Mutating a minibinder against an insect Ig-like domain

The target is an Ig-like domain-containing protein from Neoptera, possibly just one domain of it: MRSFSRWKLLSGVVEELLFDGNGQISQTEIEPEFLQPLENLTVTQGRDVVFTCVVNHLGQYKVAWIKSDSKAILAIHTHLVAHNLRLGVTHNGHNTWKLHISNVQKNDSGTYMCQINTDPMRSQTSLLNY

The starting design is a three-helix minibinder of 87 residues: SDPLLFSFMMNLETQKELLERLREERKEGKLTKEVIREYLRELLRFIRFFGRNTGKPLTEEEEKVADEAEEVATEFAEILKEELEKQ

This is the structural model for those sequences.
Amino acid sequence: MRSFSRWKLLSGVVEELLFDGNGQISQTEIEPEFLQPLENLTVTQGRDVVFTCVVNHLGQYKVAWIKSDSKAILAIHTHLVAHNLRLGVTHNGHNTWKLHISNVQKNDSGTYMCQINTDPMRSQTSLLNY
Amino acid sequence: SDPLLFSFMMNLETQKELLERLREERKEGKLTKEVIREYLRELLRFIRFFGRNTGKPLTEEEEKVADEAEEVATEFAEILKEELEKQ
């Protein structure tokens, strides 16, 4: 409960910096939405795969790639977080985010998630079958 | 661990990336009043997310992430306050 009180004090400080005491604090009215499903993939060993996540109205939110069965964050926006050299992330400058896995190995199989950091979070899940 | 821990970690990692970007843009002299306000709105979203979600008992892992998130938010706010005062 003390943590809640500290966060309320911090929000007050930031609110004062944003507004002259008379403004209304607003989030964007348009929430991000996924434009197509994240498809399950089946691959043979050694091939490359690409997961494609298409998001409209992303605004200031970020896309994350997560290996959800191992609970590992792989990438946030355009930055790789995981130390796996076979991973890549690309963005088309607009609405499309891609997670690349080169030279797929058996341990790459499992569930992957494209997630948006809205509150509550929004996500799509895909299964990579090896 | 649970869906809340994933949300905590994603929000923290996102905000840490934004903090690094803020530091770079500060160093390059690219912070205008409008850019600072954009950062303040994102910071407020980050603070409110943790405020909403730390009003209940947390696991040890969730507490560690929330503690780091508070440190990140504090530094973020200090930088933005200083830069806004220069405008």

The site has two parts. Near the target's N-terminus, a helical stretch presents Trp7, Leu10, Val14, Leu17 and Leu18, along with Glu15, and runs past Gly21 into a loop. The other part is made of strands and loops, with hydrophobic Ala64, Ile66, Ile73 and Ile76 near polar Gln60, Lys62 and Asn117. All structures and outcomes here are computed, and none comes from an experiment. A script chooses the mutations, and each step mutates the best design so far.

The first step makes Glu34Arg, Glu42Asp and Arg45Lys in the binder's second helix. The starting design has no reliable placement on the target, so the old residues have no known partners. Predicted affinity stays level. The variant cannot be placed reliably either, and the starting design stays.

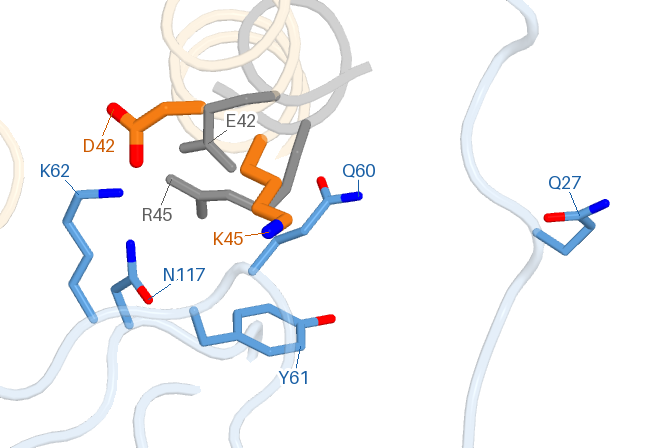
Arg45Lys and Glu42Asp near target Gln60, Tyr61 and Lys62, with old side chains in gray, new ones in orange and target residues in blue. The close-ups each come from a single predicted structure, whose polar contacts are dashed; the text counts only contacts that most of the models share.

Step two makes Phe6Leu, Arg37Lys and Ala77Ile, one in each helix, again with no known contacts beforehand. This binder is predicted to bind more strongly, and all three mutations are kept. It now has a defined position, with Lys37 against target Leu18, Ile77 on target Val13 and Val14, and Leu6 without a regular partner. Isoleucine plausibly reaches a hydrophobic surface that alanine could not, but the three effects cannot be separated.

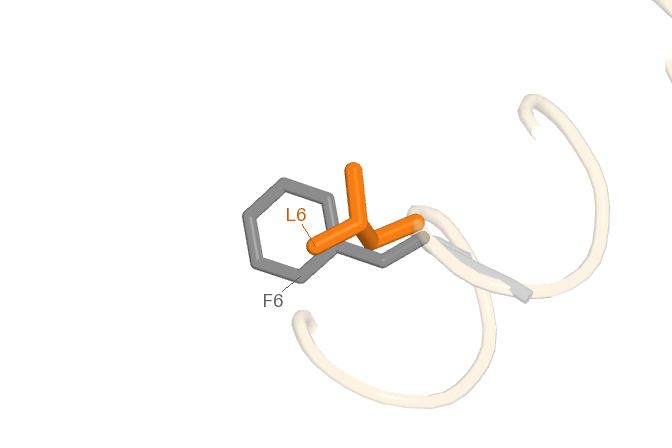
Phe6Leu, with the old binder laid onto the new pose and no target residue near enough to draw.

Step three, Lys37Tyr, replaces the lysine lying against target Leu18. Predicted affinity is maintained, and lysine stays. The tyrosine rests on target Gly21, apparently trading one contact for another of similar worth.

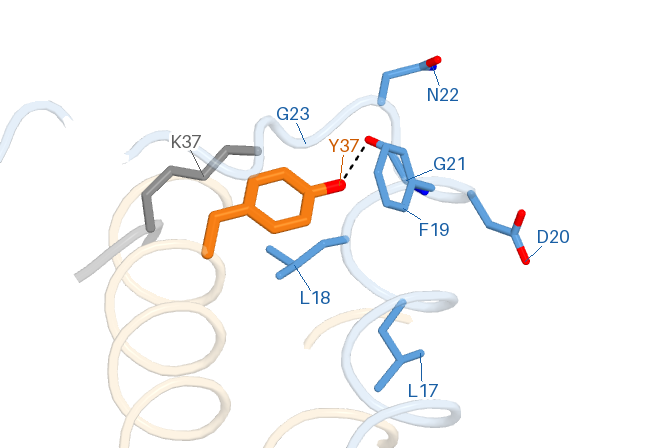
Lys37Tyr beside target Leu17, Leu18, Gly21 and Gly23.

Step four, Lys37Val, replaces the same lysine on target Leu18. The modelled interaction is stronger than that of the best design so far, and valine is carried forward. Val37 sits on target Gly21, which binder Lys33 and Leu84 now reach too, while binder Arg41 leaves target Leu18 and hydrogen-bonds to the backbone of target Gln24. Since tyrosine also touched Gly21, size is probably what matters. Glycine has no side chain, so a compact residue opposite it can let the neighbors close in.

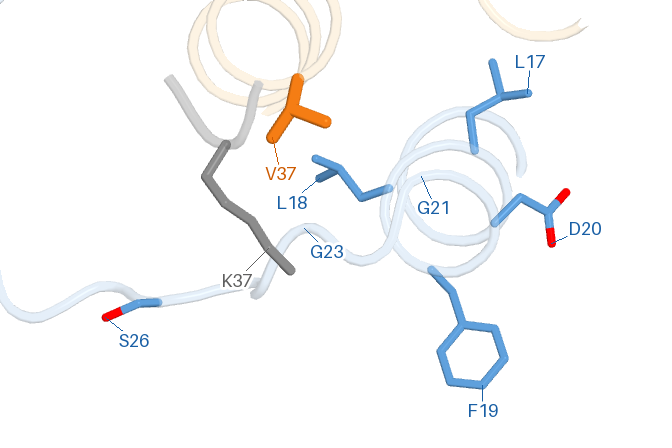
Lys37Val beside target Leu18, Gly21 and Gly23.

Step five combines Glu17Asp, Glu42Ser, Glu71Ala and Lys81Ala. Glu17 grazes target Ile76 and His79, Glu42 lies on target Gln60, Lys81 lies on target Leu17, and Glu71 has no regular partner. Predicted binding stays flat, and nothing is kept. Asp17 forms a salt bridge with target Lys62 and Ala81 still meets target Leu17, while Ser42 and Ala71 are free of the target. Binder Ile47, Ala69 and Ile77 lose contacts with the target's helix, which may offset the bridge.

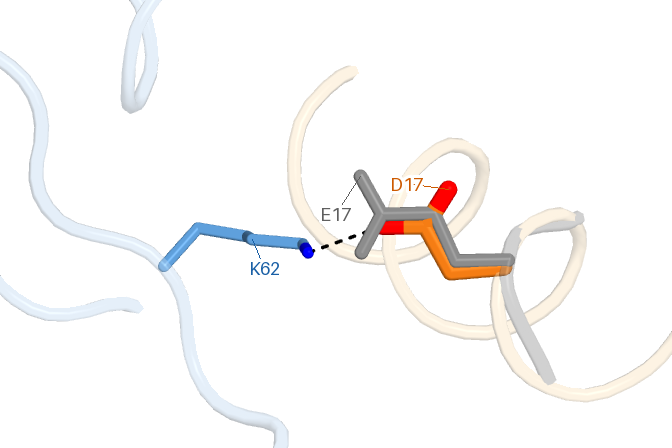
Glu17Asp and target Lys62, with the old binder laid onto the new pose.

Step six, Thr14Ser, removes a methyl group from a residue resting on target Lys62. The prediction is no change, so threonine stays. Serine keeps that contact and hydrogen-bonds to the backbone of target Gln60, but the same three binder residues lose helix contacts. The methyl seems dispensable.

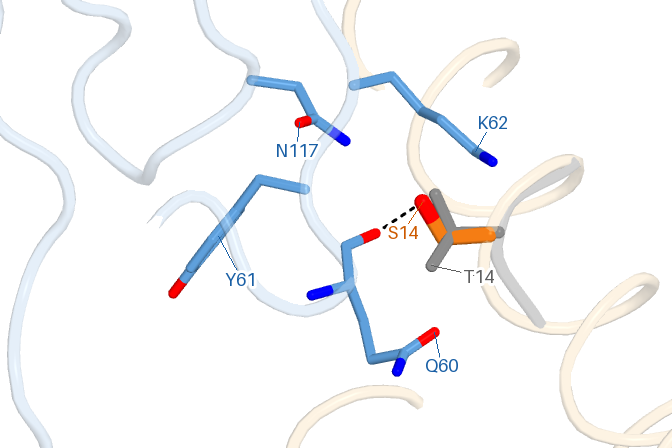
Thr14Ser near target Gln60, Lys62 and Asn117.

Step seven makes Glu17Asp, Glu42Asp and Arg45Lys. Glu17 still skims target Ile76 and His79, while Glu42 and Arg45 lie on target Gln60 and Tyr61. Predicted affinity rises, and all three are kept. Asp17 pairs with target Lys62 and Lys45 with target Glu29, although Asp42 brings a like charge close to that glutamate. In the first helix, binder Leu6 gains target Ala64 and Ile76, and Met9 also reaches Ile76. The salt bridges and added packing probably outweigh the repulsion. Each mutation has appeared before in a set that made no difference, so combination and background seem to matter.

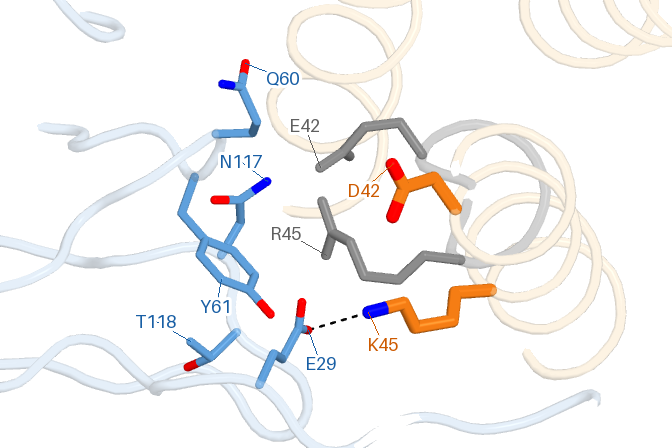
Arg45Lys and Glu42Asp near target Glu29, Gln60 and Tyr61.

Step eight makes Thr14Ser, Phe46Ile, Glu63Gln and Thr74Ile. By now Thr14 lies against target Gln60 and hydrogen-bonds to its backbone and to target Asn117. Thr74 brushes target Leu10, and the other two have no consistent contact. The variant is predicted to bind more strongly, and all four are carried forward. Ser14 keeps both hydrogen bonds and leans on target Lys62, while the other three sites look much as before. Binder Ser1 gains a backbone hydrogen bond to target Lys71, and Glu13 and Asp17 gain packing on target Ile76 and Lys62. The first helix may be better seated, but no single mutation can be credited, and Thr14Ser alone was neutral earlier.

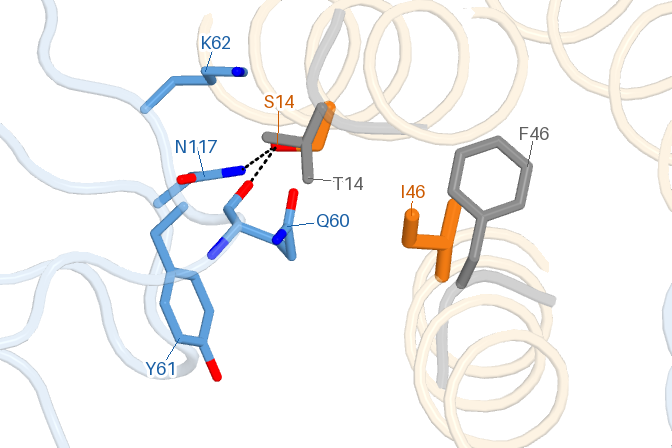
Thr14Ser and Phe46Ile with target Gln60, Tyr61, Lys62 and Asn117.

Step nine brings Asp17Gln, Lys33Gln and Ile47Tyr. Asp17 holds the bridge to target Lys62, Lys33 rests on target Gly21, and Ile47 sits among target Trp7, Leu10 and Ser11. Predicted affinity decreases sharply, and the set is dropped. Gln17 hydrogen-bonds to target Lys62 and His77, and Gln33 to the Gly21 backbone. Tyr47 keeps the old partners and extends to target Val14, which binder Leu43 loses. The missing charge pair or crowding by the ring could each be responsible.

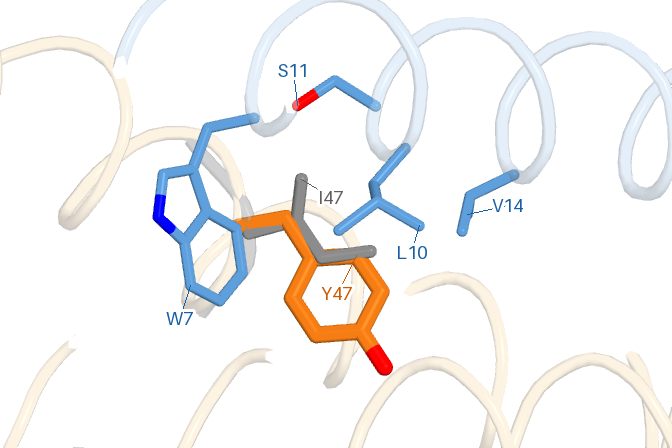
Ile47Tyr among target Trp7, Leu10, Ser11 and Val14.

Step ten, Val37Lys, restores lysine where valine lies on target Gly21 and Gly23. The modelled interaction is weaker, so valine stays. Lysine goes back to target Leu18, adding a hydrogen bond to its backbone, while binder Lys33 loses target Gly21 and Leu43 loses target Val14. This mirrors step four and suggests that a close fit at the glycines is worth more than the hydrogen bond.

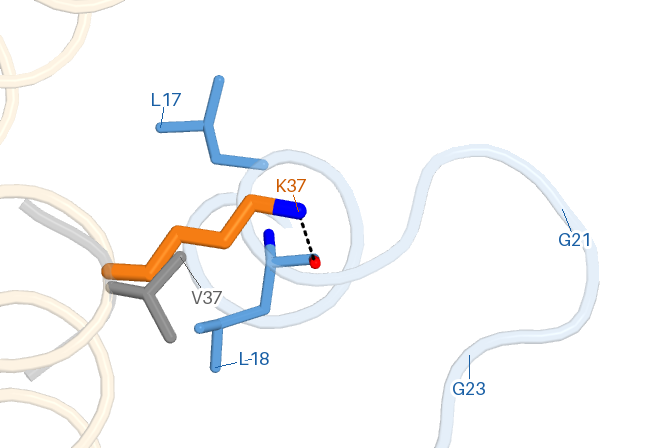
Val37Lys beside target Leu18, Gly21 and Gly23.

Step eleven, Ala73Ser, changes a third-helix residue that only grazes target Trp7 and Leu10. Predicted binding stays flat, and alanine remains. Serine touches the same pair just as lightly, so there seems to be room for a hydroxyl but no partner for it.

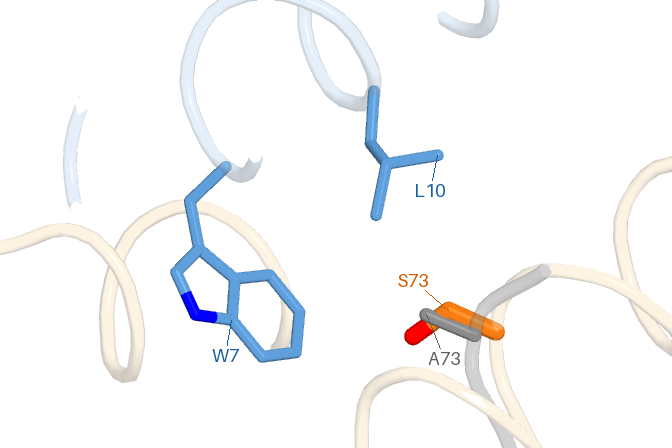
Ala73Ser near target Trp7 and Leu10.

Step twelve, Asp2Gln, alters an N-terminal residue with no regular target contact. No change in binding is predicted, and aspartate stays. Gln2 hydrogen-bonds to the backbone of target Lys71 and lies against Lys71 and Ile73, but binder Ser1 gives up its own hold on Lys71. It looks like an even exchange between neighbors.

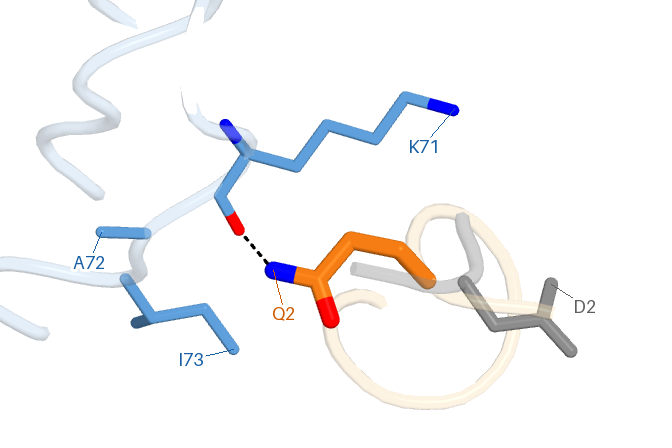
Asp2Gln beside target Lys71, Ala72 and Ile73.

Step thirteen combines Ser1Arg, Met10Asp and Arg48Lys. Ser1 is bonded backbone to backbone with target Lys71, and Arg48 pairs with target Glu15. Met10 nestles among target Lys62, Val63, Ala64, Ile76, Ile116, Asn117 and Met121. Predicted affinity falls steeply, and none is kept. The binder can no longer be placed with confidence. Met10Asp is the likeliest cause, since a short, charged side chain would be costly to bury in this largely hydrophobic pocket, but it is not tested alone.

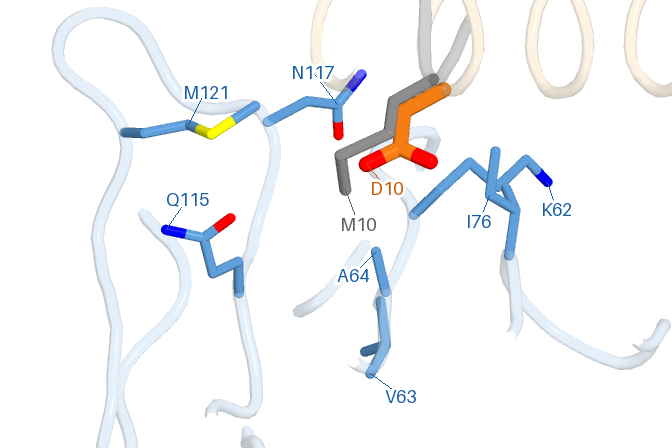
Met10Asp among target Lys62, Val63, Ala64, Ile76 and Met121, with the variant laid onto the earlier design's pose.

Step fourteen makes Met9Val, Asp17Arg and Thr54Asn. Met9 lies on target Ile76, Asp17 bridges to target Lys62, and Thr54, in a loop, touches target Trp7. This binder is predicted to bind much more weakly and is set aside. It shifts on the target, none of the new residues finds a lasting contact, and binder Met10 loses target Ile116. Arginine would be expected to repel Lys62, and valine may be too short to reach Ile76, though their shares are unknown.

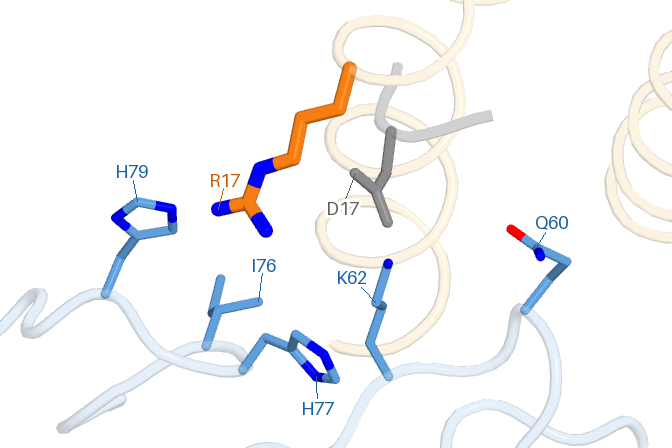
Asp17Arg near target Lys62, Ile76, His77 and His79.

Step fifteen makes Asn11Arg, Leu40Ile and Leu44Met. Asn11 hydrogen-bonds to target Asn117. Leu40 covers target Val14, Leu17 and Leu18, and Leu44 covers target Ser11, Val14, Glu15 and Ile25. Predicted affinity decreases greatly, and the old residues stay. Arg11 bonds to the Asn117 backbone, Ile40 loses Val14, and Met44 trades Ser11 and Ile25 for Leu18. Side-chain shape may matter at the two leucines, although the bulky arginine could equally be to blame.

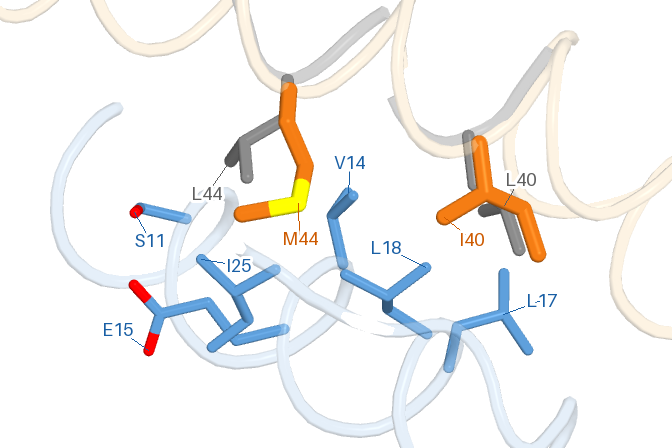
Leu44Met and Leu40Ile against target Val14, Glu15, Leu17, Leu18 and Ile25.

Step sixteen, Phe49Ala, removes a second-helix ring that has no consistent target contact. The modelled interaction is stronger, and alanine is carried forward. It does not touch the target either, and binder Ser1 and Thr54 each lose an interaction, so the contacts do not explain the gain. An effect on the binder's own fold is possible, as alanine favors helices.

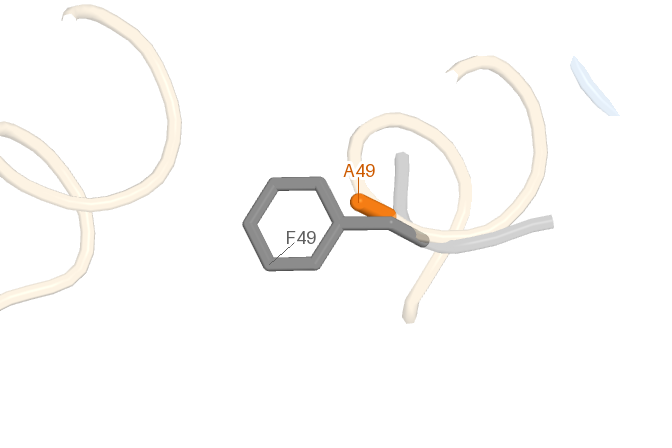
Phe49Ala, with no target residue near enough to draw.

Step seventeen, Leu44Glu, replaces the leucine covering target Ser11, Val14, Glu15 and Ile25. Predicted binding goes down, and leucine stays. Glu44 loses that packing and sits close to the like charge of target Glu15. Binder Arg48 loses its bridge to Glu15, and Leu40 loses target Val14. Repulsion and the loss of hydrophobic cover probably act together.

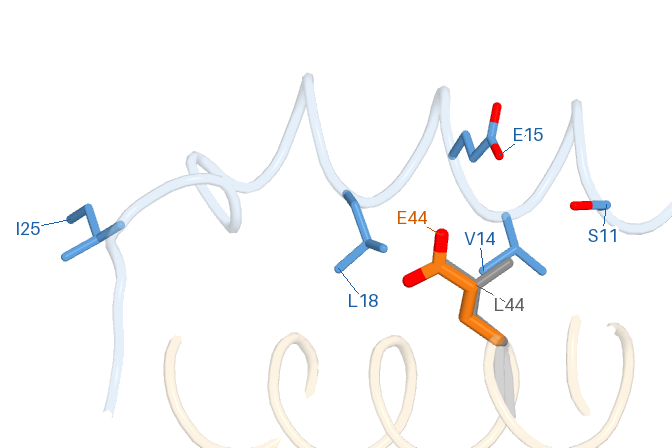
Leu44Glu near target Ser11, Val14, Glu15 and Ile25.

Step eighteen combines Val37Met, Arg52Tyr, Leu58Lys and Ala73Pro. Val37 sits on target Gly21 and Gly23, while the others only brush the target, Arg52 at Asp119, Leu58 at Met1, and Ala73 at Trp7 and Leu10. The prediction is a large impairment, and nothing is kept. Met37 lies on target Leu18 and Gly21, Tyr52 still skims Asp119, Lys58 is free, and Pro73 presses on Leu10. Binder Leu84 loses target Leu17 and Gly21. Proline may distort the third helix, and methionine again puts a long chain at 37, but neither is isolated.

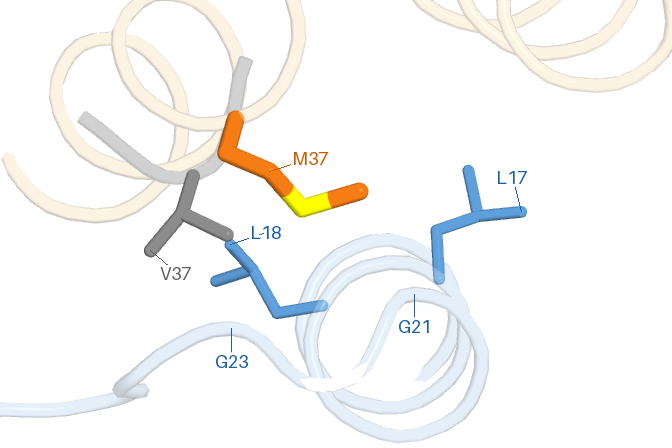
Val37Met beside target Leu17, Leu18, Gly21 and Gly23.

Step nineteen, Ala66Leu, enlarges a residue that grazes target Trp7. Predicted affinity stays level, and alanine remains. Leu66 now lies against the tryptophan, as does binder Ala73. With binder Ile47 and Phe50 already on that ring, more cover may add little.

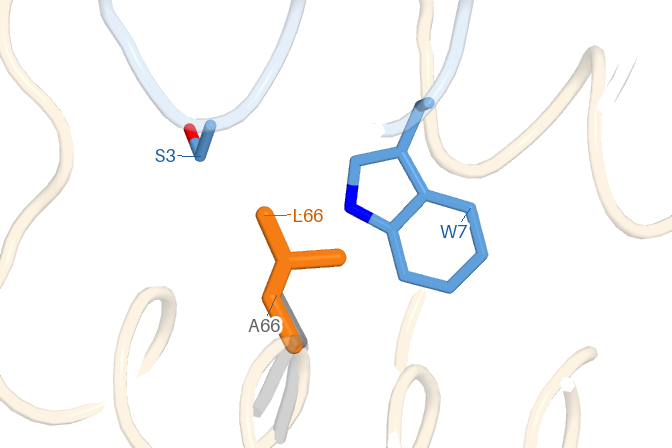
Ala66Leu near target Ser3 and Trp7.

The best design overall is the one from step sixteen. It carries Phe6Leu, Thr14Ser, Glu17Asp, Arg37Val, Glu42Asp, Arg45Lys, Phe46Ile, Phe49Ala, Glu63Gln, Thr74Ile and Ala77Ile, has a confidently modelled interface, and is predicted to bind far better than the start: SDPLLLSFMMNLESQKDLLERLREERKEGKLTKEVIVEYLRDLLKIIRAFGRNTGKPLTEEEQKVADEAEEVAIEFIEILKEELEKQ

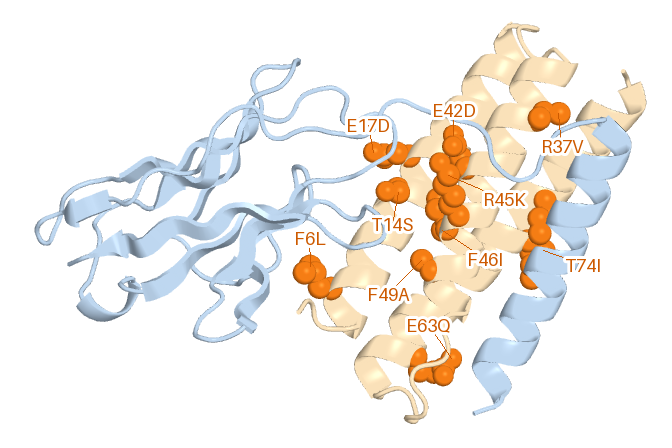
The final complex, with the target in pale blue, the binder in pale orange and side chains that differ from the start as orange spheres.

The predictions favor a binder that holds both parts of the site. On the strands, its first helix supplies hydrophobic side chains, with Met10 in the pocket around target Ala64, Ile76 and Ile116, flanked by Leu6 and Met9. Small polar residues at binder positions 11 and 14 hydrogen-bond to target Asn117, and Asp17 pairs with target Lys62. Along the target's helix, from Trp7 to Leu18, the favored cover is aliphatic, from binder Leu40, Leu43, Leu44, Ile47, Ile77 and Leu84, with Phe50 on the tryptophan. Compact Val37 suits target Gly21 and Gly23, and binder Lys45 and Arg48 meet target Glu29 and Glu15. Away from the interface, alanine is preferred to phenylalanine at binder position 49.

The clearest things to avoid in the binder are a long side chain at 37 and an acid at 44, both supported by single mutations. Grouped mutations also argue, less directly, against a charge at 10, loss of the acid at 17, a large ring at 47, reshaping Leu40 and Leu44, and proline at 73. Extra contacts at the edges, as at 2 and 66, bring no predicted gain.